# Side-chain replacements in a minibinder against an Enterococcus faecium bacteriocin

The starting design is a 91-residue minibinder that finds no reliable placement on its target, a lactococcin 972 family bacteriocin from Enterococcus faecium. All structures and binding outcomes described here come from computation, not experiment.

Target sequence: MEICCWRRDFNCGVNGFKVYANYYHARAKHSATAKNGRGGQVRSVQKAGVRAYATCNATLTGNTGWWNVY

Starting binder sequence: SYLDGKLIDKNGNTIDIRIIKWIDDNGNIIYAVFLEKEKGKDGSVGIPVFVNSDDAKIIEDHVLKSADDMNFKPTDADKKLIADLIKKIMQ

A model of the two together, with the target as the first chain:
Amino acid sequence: MEICCWRRDFNCGVNGFKVYANYYHARAKHSATAKNGRGGQVRSVQKAGVRAYATCNATLTGNTGWWNVY
Amino acid sequence: SYLDGKLIDKNGNTIDIRIIKWIDDNGNIIYAVFLEKEKGKDGSVGIPVFVNSDDAKIIEDHVLKSADDMNFKPTDADKKLIADLIKKIMQ
């Protein structure tokens, strides 16, 4: 079960062996990033109105999700 | 449950912090840390970290690493605030 809905438009969490992040912004270019505790990261950049999705391998600790607006 | 705080560096830059605690369906205590630099712009959200022991250091290290990733240098007062929030949420 995934338990991470921190903001209405941004979601992140750990699902099995993966870190995930997704982010939607209706009016601006934006991104979602998934990072792990060993330097692995994936960033997805999308135009306004398209939800960005990123995933990478999870580590035991140090997993984060990020969003940006440009 | 959750606790909120504000970190302020020596130049007046701020980061909002929220630490969230809950218990999953299996009885595991889960913490998540949220950091936000200027509301509505860039942000960082901590991913839930399972803490099966009272190891506040793991959570503190996560907060400090997240702040570093945001190019924010916490003052000694910020570090005390972080430690105090973690201690309180773990009670």
């Amino acid at each position: 079960m995934e338990i991470c809905c921190w903001r209405r438009d941004f979601n992140c969490g750990v699902n099995g062996f993966k870190v995930y992040a997704n982010y939607y912004h209706a009016r601006a270019k934006h991104s979602a990033t998934a990072k792990n505790g060993r330097g692995g990261q994936v960033r997805s950049v999308q135009k306004a109105g398209v939800r960005a999705y990123a995933t990478c391998n999870a580590t035991l600790t140090g997993n984060t999700g990020w969003w940006n607006v440009y | 449950s959750y606790l909120d705080g504000k970190l302020i560096d020596k130049n007046g830059n701020t980061i909002d912090i929220r630490i969230i605690k809950w218990i999953d369906d299996n009885g595991n205590i889960i913490y998540a840390v949220f950091l936000e630099k200027e509301k509505g712009k860039d942000g960082s959200v901590g991913i839930p970290v399972f803490v099966n022991s009272d190891d506040a250091k793991i959570i503190e290290d996560h907060v400090l690493k997240s702040a570093d990733d945001m190019n924010f240098k916490p003052t000694d007062a910020d570090k005390k605030l972080i430690a105090d929030l973690i201690k309180k949420i773990m009670q």

Each mutant alters the running best, initially the starting design, and is compared with it.

## 1. F34L+K41L

If the binder takes on F34L+K41L, its engagement with the target will likely be about the same. Leu34 in strand 3 rests on target Trp6, while Leu41, in a loop, grazes target Arg8. These contacts bring no clear advantage, and the starting design stays.

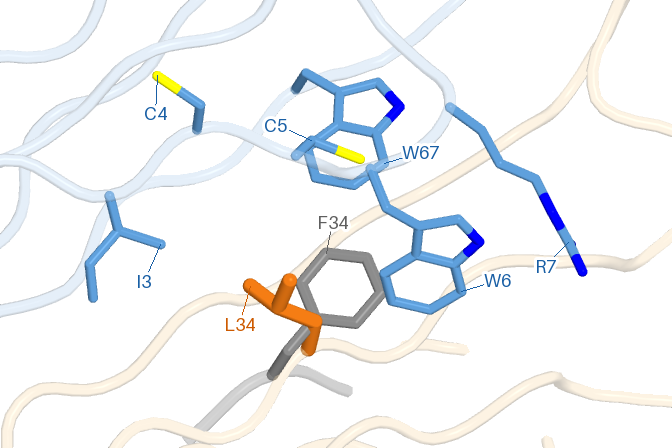
F34L near target Cys4, Cys5 and Trp6, with the old side chain gray, the new one orange and target residues blue. Dashes in these pictures mark polar contacts in a single prediction; the text counts only contacts that most of the models share.

## 2. K41F+D69K

Computed against the running best, K41F+D69K is negative for binding. The loop gains an aromatic ring and helix 1 has a charge reversed, but the binder remains unsettled, so no contacts explain the decline. Both replacements are dropped.

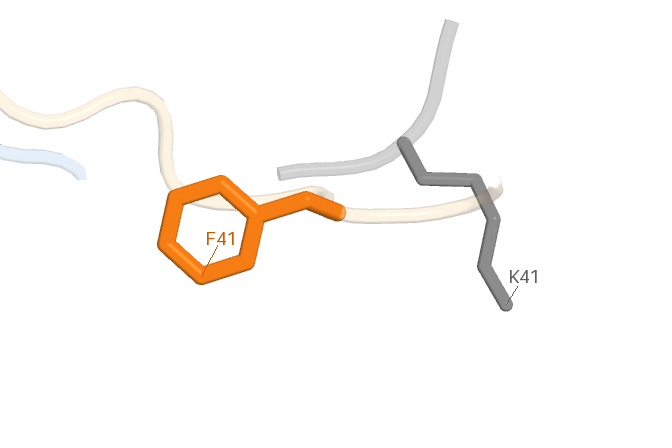
K41F, with the old binder laid onto the new pose and no target residue close enough to draw.

## 3. D42N+G46A

The D42N+G46A variant is predicted to be an improved binder. A defined pose emerges, with both replacements in strand 4. Asn42 lies against target Asn68 and hydrogen-bonds to it and to the target's Val69 backbone; Ala46 brushes target Asn63 and Thr64. The amide adds a hydrogen-bond donor and alanine may steady the strand, though their effects cannot be separated. This mutant becomes the running best.

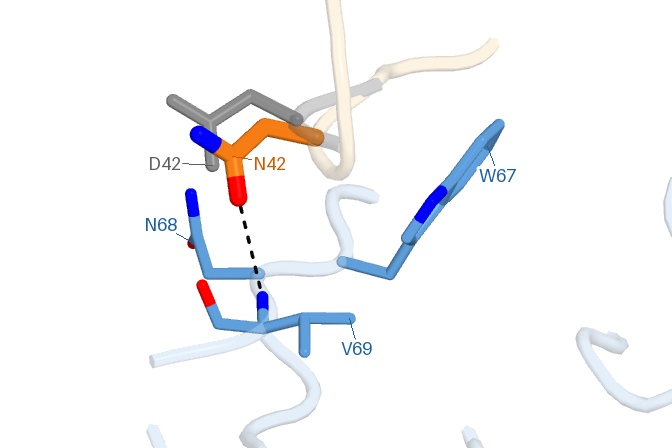
D42N beside target Trp67, Asn68 and Val69.

## 4. K41E

With K41E, engagement will likely be enhanced. Like the lysine, Glu41 makes a backbone hydrogen bond to target Trp67 and touches target Val69, but it adds a hydrogen bond to target His25. Elsewhere, binder Pro48 reaches target Met1, while binder Asn42 loses its bond to target Asn68. An acidic side chain appears to suit this loop better than a basic one, and K41E is carried forward.

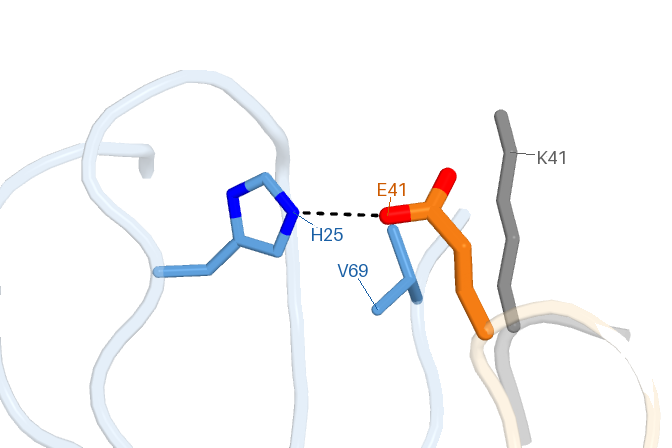
K41E with target His25 and Val69.

## 5. N42G+P48K

The computed effect of N42G+P48K on binding is negative. Gly42 only skims target Trp67 and Asn68, lacking asparagine's close fit and its bond to the target's Val69 backbone. Further along strand 4, Lys48 trades proline's packing with target Met1 and Ile3 for glancing contact with target Thr61 and Gly62. Either loss could matter, and neither replacement is kept.

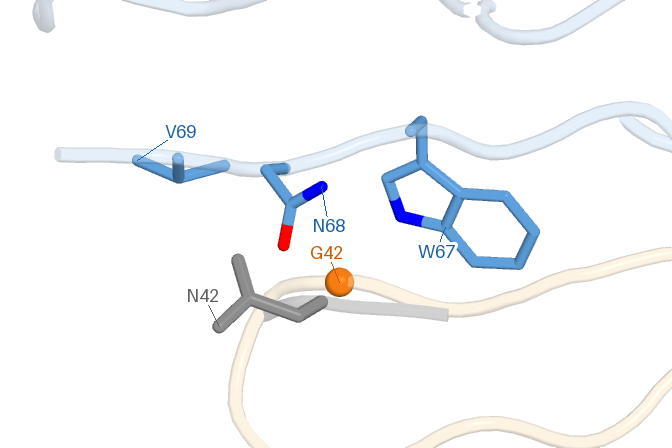
N42G beside target Trp67, Asn68 and Val69.

## 6. E41D+P48H

For E41D+P48H, the prediction is an improved binder. The shorter Asp41 keeps the contacts with target Trp67 and Val69 but loses the bond to target His25, which is evidently dispensable. His48, unlike proline, has no lasting partner. The pose shifts, bringing binder Arg18, Trp22 and Phe34 against target Trp6, Met1 and Cys4, respectively. That repositioning may explain the gain, and both replacements enter the running best.

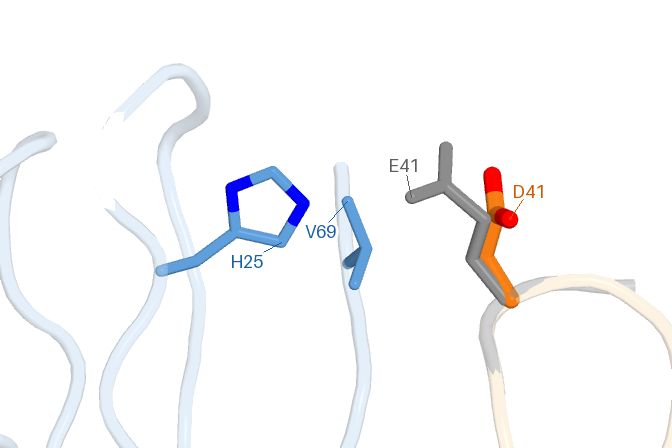
E41D with target His25 and Val69.

## 7. E36W+E38W

If the binder adopts E36W+E38W, engagement will likely be severely impaired. In strand 3, Glu36 lies against target Trp6 and Trp67, whereas Trp36 meets target Cys5 and Arg7. Trp38 keeps glutamate's contact with target Trp67 and adds target Arg7 and Arg8. Binder Asp16 and Arg18 both leave target Trp6 for Arg7, one forming a salt bridge and the other facing a like charge. The bulky rings seem to disrupt the cluster around Trp6, and the mutant is discarded.

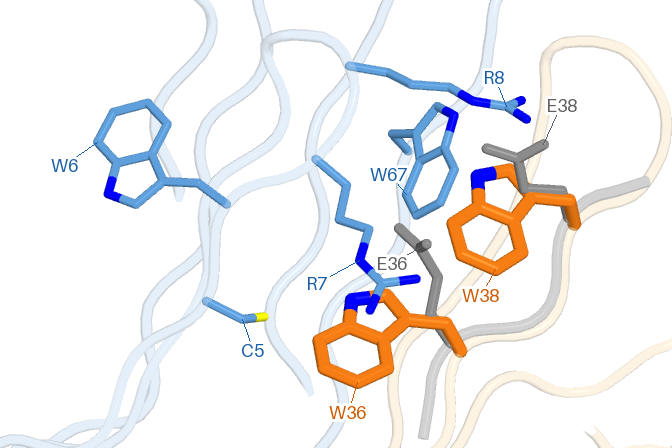
E36W+E38W among target Cys5, Trp6, Arg7, Arg8 and Trp67.

## 8. S44D+I47L

Against the running best, S44D+I47L is computed to be strongly negative for binding. Ser44 ordinarily sits against target Trp66, while Ile47 covers target Cys12, Gly13 and Thr64 and pairs its backbone with target Asn63. The mutant has no dependable pose. Charge beside an aromatic ring or altered branching in a snug site could be responsible. Neither replacement is retained.

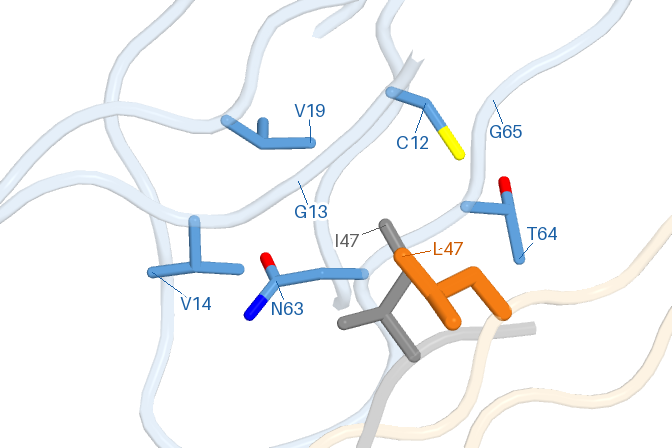
I47L, laid onto the earlier pose, near target Cys12, Gly13, Asn63 and Thr64.

## 9. A32R+V45T

The A32R+V45T variant is predicted to be a far poorer binder. In the running best, Ala32 of strand 3 contacts target Glu2; Val45 nestles against target Phe10 and Cys12 and pairs its backbone with target Gly65. The mutant no longer docks convincingly and is set aside. Threonine may be too polar for this hydrophobic patch, or arginine too large for alanine's place.

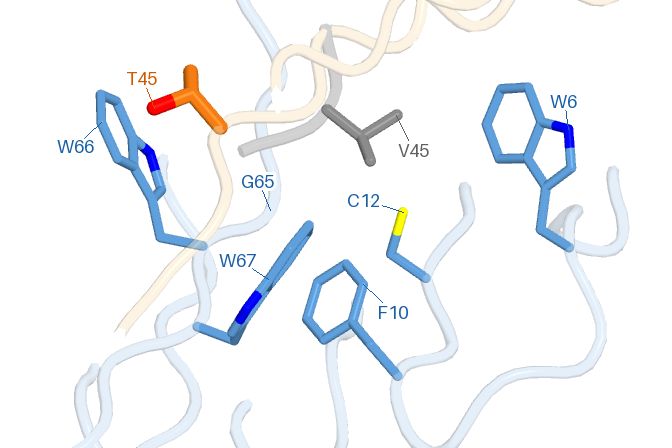
V45T, laid onto the earlier pose, near target Phe10, Cys12 and Gly65.

## 10. D16L+F34A

With D16L+F34A, engagement will likely be impaired. Leu16 in strand 2 touches target Trp6, as aspartate does. Ala34 also reaches Trp6 but gives up phenylalanine's contacts with target Cys4 and Cys5. Reduced nonpolar coverage is a plausible cause, although the lost charge may contribute. The running best stands.

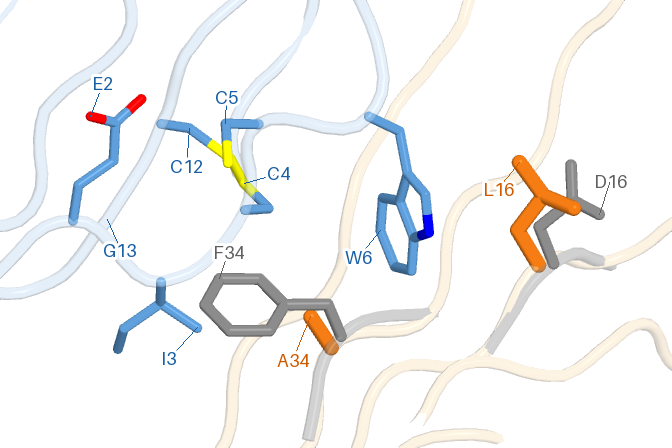
F34A and D16L near target Cys4, Cys5 and Trp6.

## 11. V45H+A46F

The computed outcome for V45H+A46F is sharply negative for binding. Larger rings replace both the valine facing target Phe10 and Cys12 and the alanine skirting target Asn63 and Thr64, and no credible pose remains. Crowding probably prevents the binder and target strands from pairing. The mutant is not pursued.

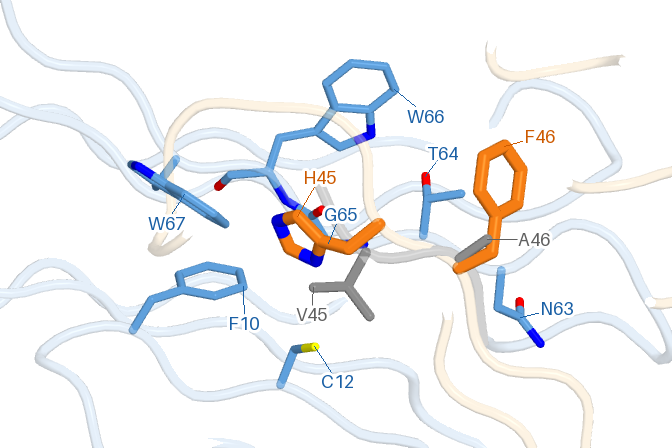
V45H+A46F, laid onto the earlier pose, near target Phe10, Cys12, Thr64 and Gly65.

## 12. W22E+E38V

For W22E+E38V, the predicted verdict is an improved binder. In strand 2, tryptophan's packing with target Met1 and Glu2 dwindles to a light touch between Glu22 and target Glu2. Val38 preserves the contact with target Trp67. Valine favors strands and offers that ring a nonpolar surface, but the contacts do not clearly explain the gain. Both replacements join the running best.

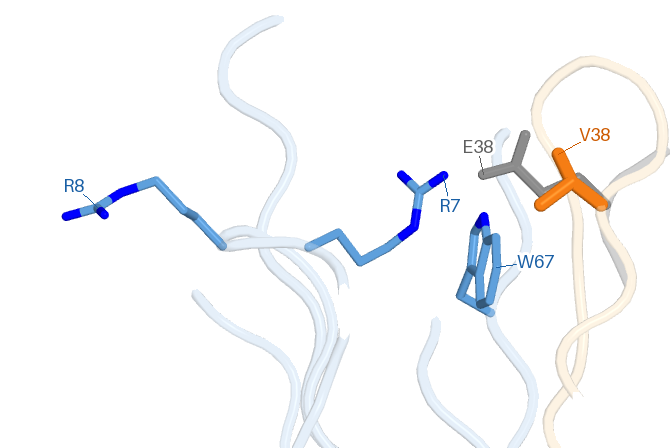
E38V near target Arg7, Arg8 and Trp67.

## 13. I47Q

If the binder takes on I47Q, engagement will likely be greatly impaired. Ile47 spans target Cys12, Gly13, Val14, Asn63 and Thr64; with glutamine, the binder loses its defined placement. This single replacement suggests a need for a compact hydrophobic side chain, and the earlier leucine mutant hints that shape matters too. Isoleucine stays.

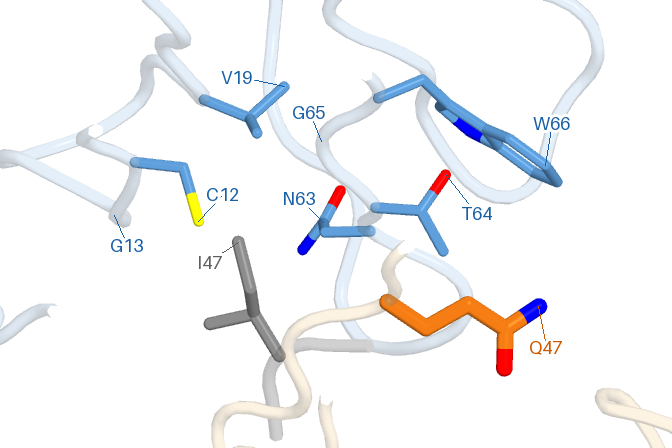
I47Q, laid onto the earlier pose, near target Cys12, Gly13, Asn63 and Thr64.

## 14. L35I+G43Y

Relative to the running best, L35I+G43Y is computed to be strongly negative for binding. Leu35 in strand 3 has only marginal contact with target Trp6, whereas Gly43 in strand 4 pairs backbone to backbone with target Trp67. The mutant's position is uncertain. Tyrosine may obstruct that close approach, though an effect of Ile35 cannot be excluded. Both are dropped.

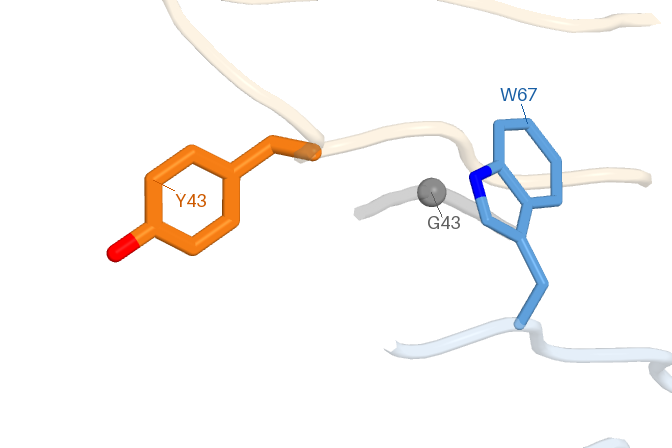
G43Y, laid onto the earlier pose, beside target Trp67.

## 15. D16E

The D16E variant is predicted to be an impaired binder. Asp16 leans on target Trp6, but Glu16 holds no consistent contact. Binder Ile47 also loses target Thr64, while binder Glu22 gains target Met1. Since charge is unchanged, the longer side chain probably fits less well. Aspartate is retained.

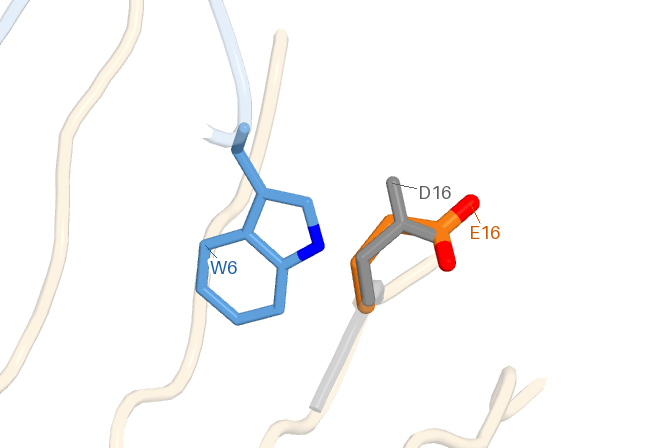
D16E near target Trp6.

## 16. R18W+K37A

With R18W+K37A, engagement will likely be weakened. In strand 2, Arg18 lies against target Trp6, whereas Trp18 contacts target Cys5 instead. Position 37 in strand 3 only grazes target Trp67 with either side chain. Arginine often stacks well with aromatic rings, so its removal is the likelier cause, though untested alone. The running best is unchanged.

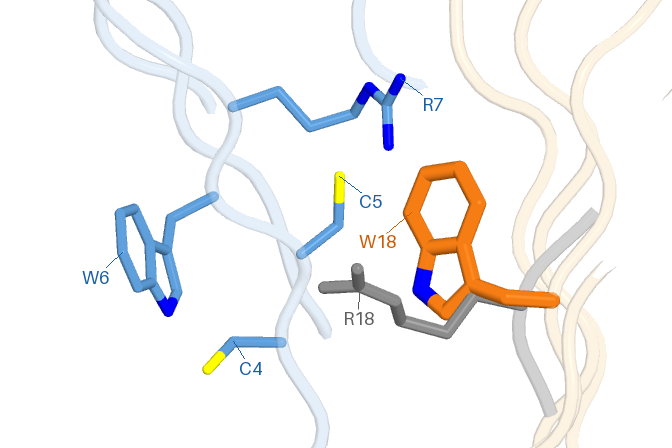
R18W near target Cys5, Trp6 and Arg7.

## 17. G43V+V49F

The computed effect of G43V+V49F on binding is strongly negative. Gly43 supplies backbone pairing with target Trp67, and Val49 lightly touches target Val14. With both enlarged, no trustworthy pose remains. As with tyrosine, a side chain at position 43 may block pairing, although Phe49 could also interfere. Neither is kept.

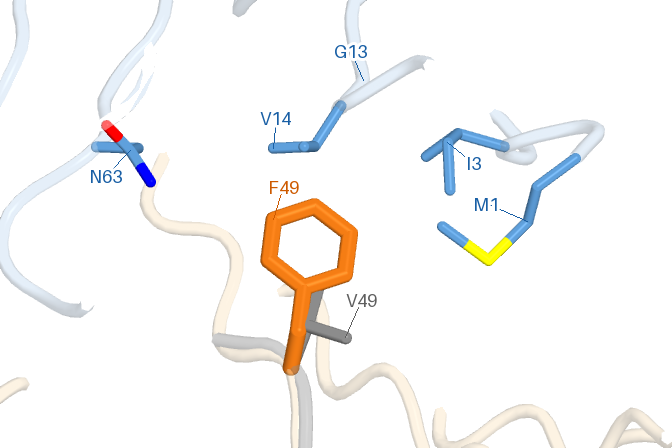
V49F, laid onto the earlier pose, near target Gly13, Val14 and Asn63.

## The final design and what the target favors

The overall best is mutant 12, carrying W22E+E38V+K41D+D42N+G46A+P48H relative to the start. It is predicted to bind far better than the starting design, through a confidently modelled interface.

Final binder sequence: SYLDGKLIDKNGNTIDIRIIKEIDDNGNIIYAVFLEKVKGDNGSVAIHVFVNSDDAKIIEDHVLKSADDMNFKPTDADKKLIADLIKKIMQ

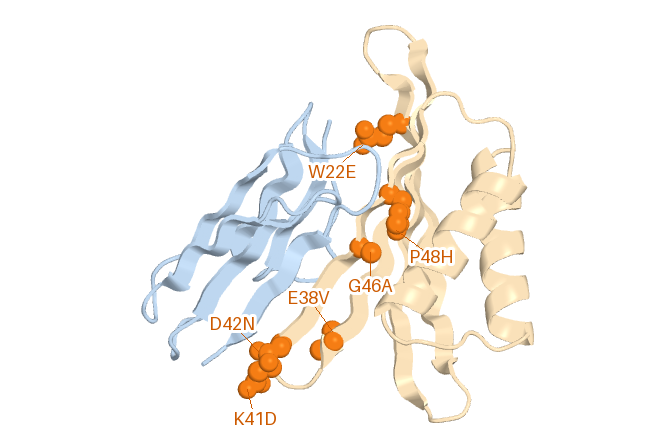
The final complex, with the target pale blue, the binder pale orange and side chains that differ from the start as orange spheres.

The predictions favor a binder strand that runs alongside the target's last strand, with binder Gly43, Val45 and Ile47 pairing by backbone hydrogen bonds to target Trp67, Gly65 and Asn63. They favor glycine at 43, a small residue such as serine at 44 against target Trp66, and branched hydrophobic side chains at 45 and 47 over target Phe10, Cys12 and Val14. At one end, an acidic residue at binder position 41 and asparagine at 42 suit the target's C-terminus.

A second patch centers on target Trp6, surrounded by binder Asp16, Arg18, Phe34 and Glu36. Glu36 also forms a salt bridge with target Arg7 and joins binder Val38 against target Trp67, while binder Ile30 covers target Met1.

The models argue against added bulk at binder positions 43, 45 and 46, polar residues at 45 and 47, paired tryptophans at 36 and 38, and a longer acid at 16. Most of these preferences are inferred from double replacements; only those at positions 16, 41 and 47 have support from single ones.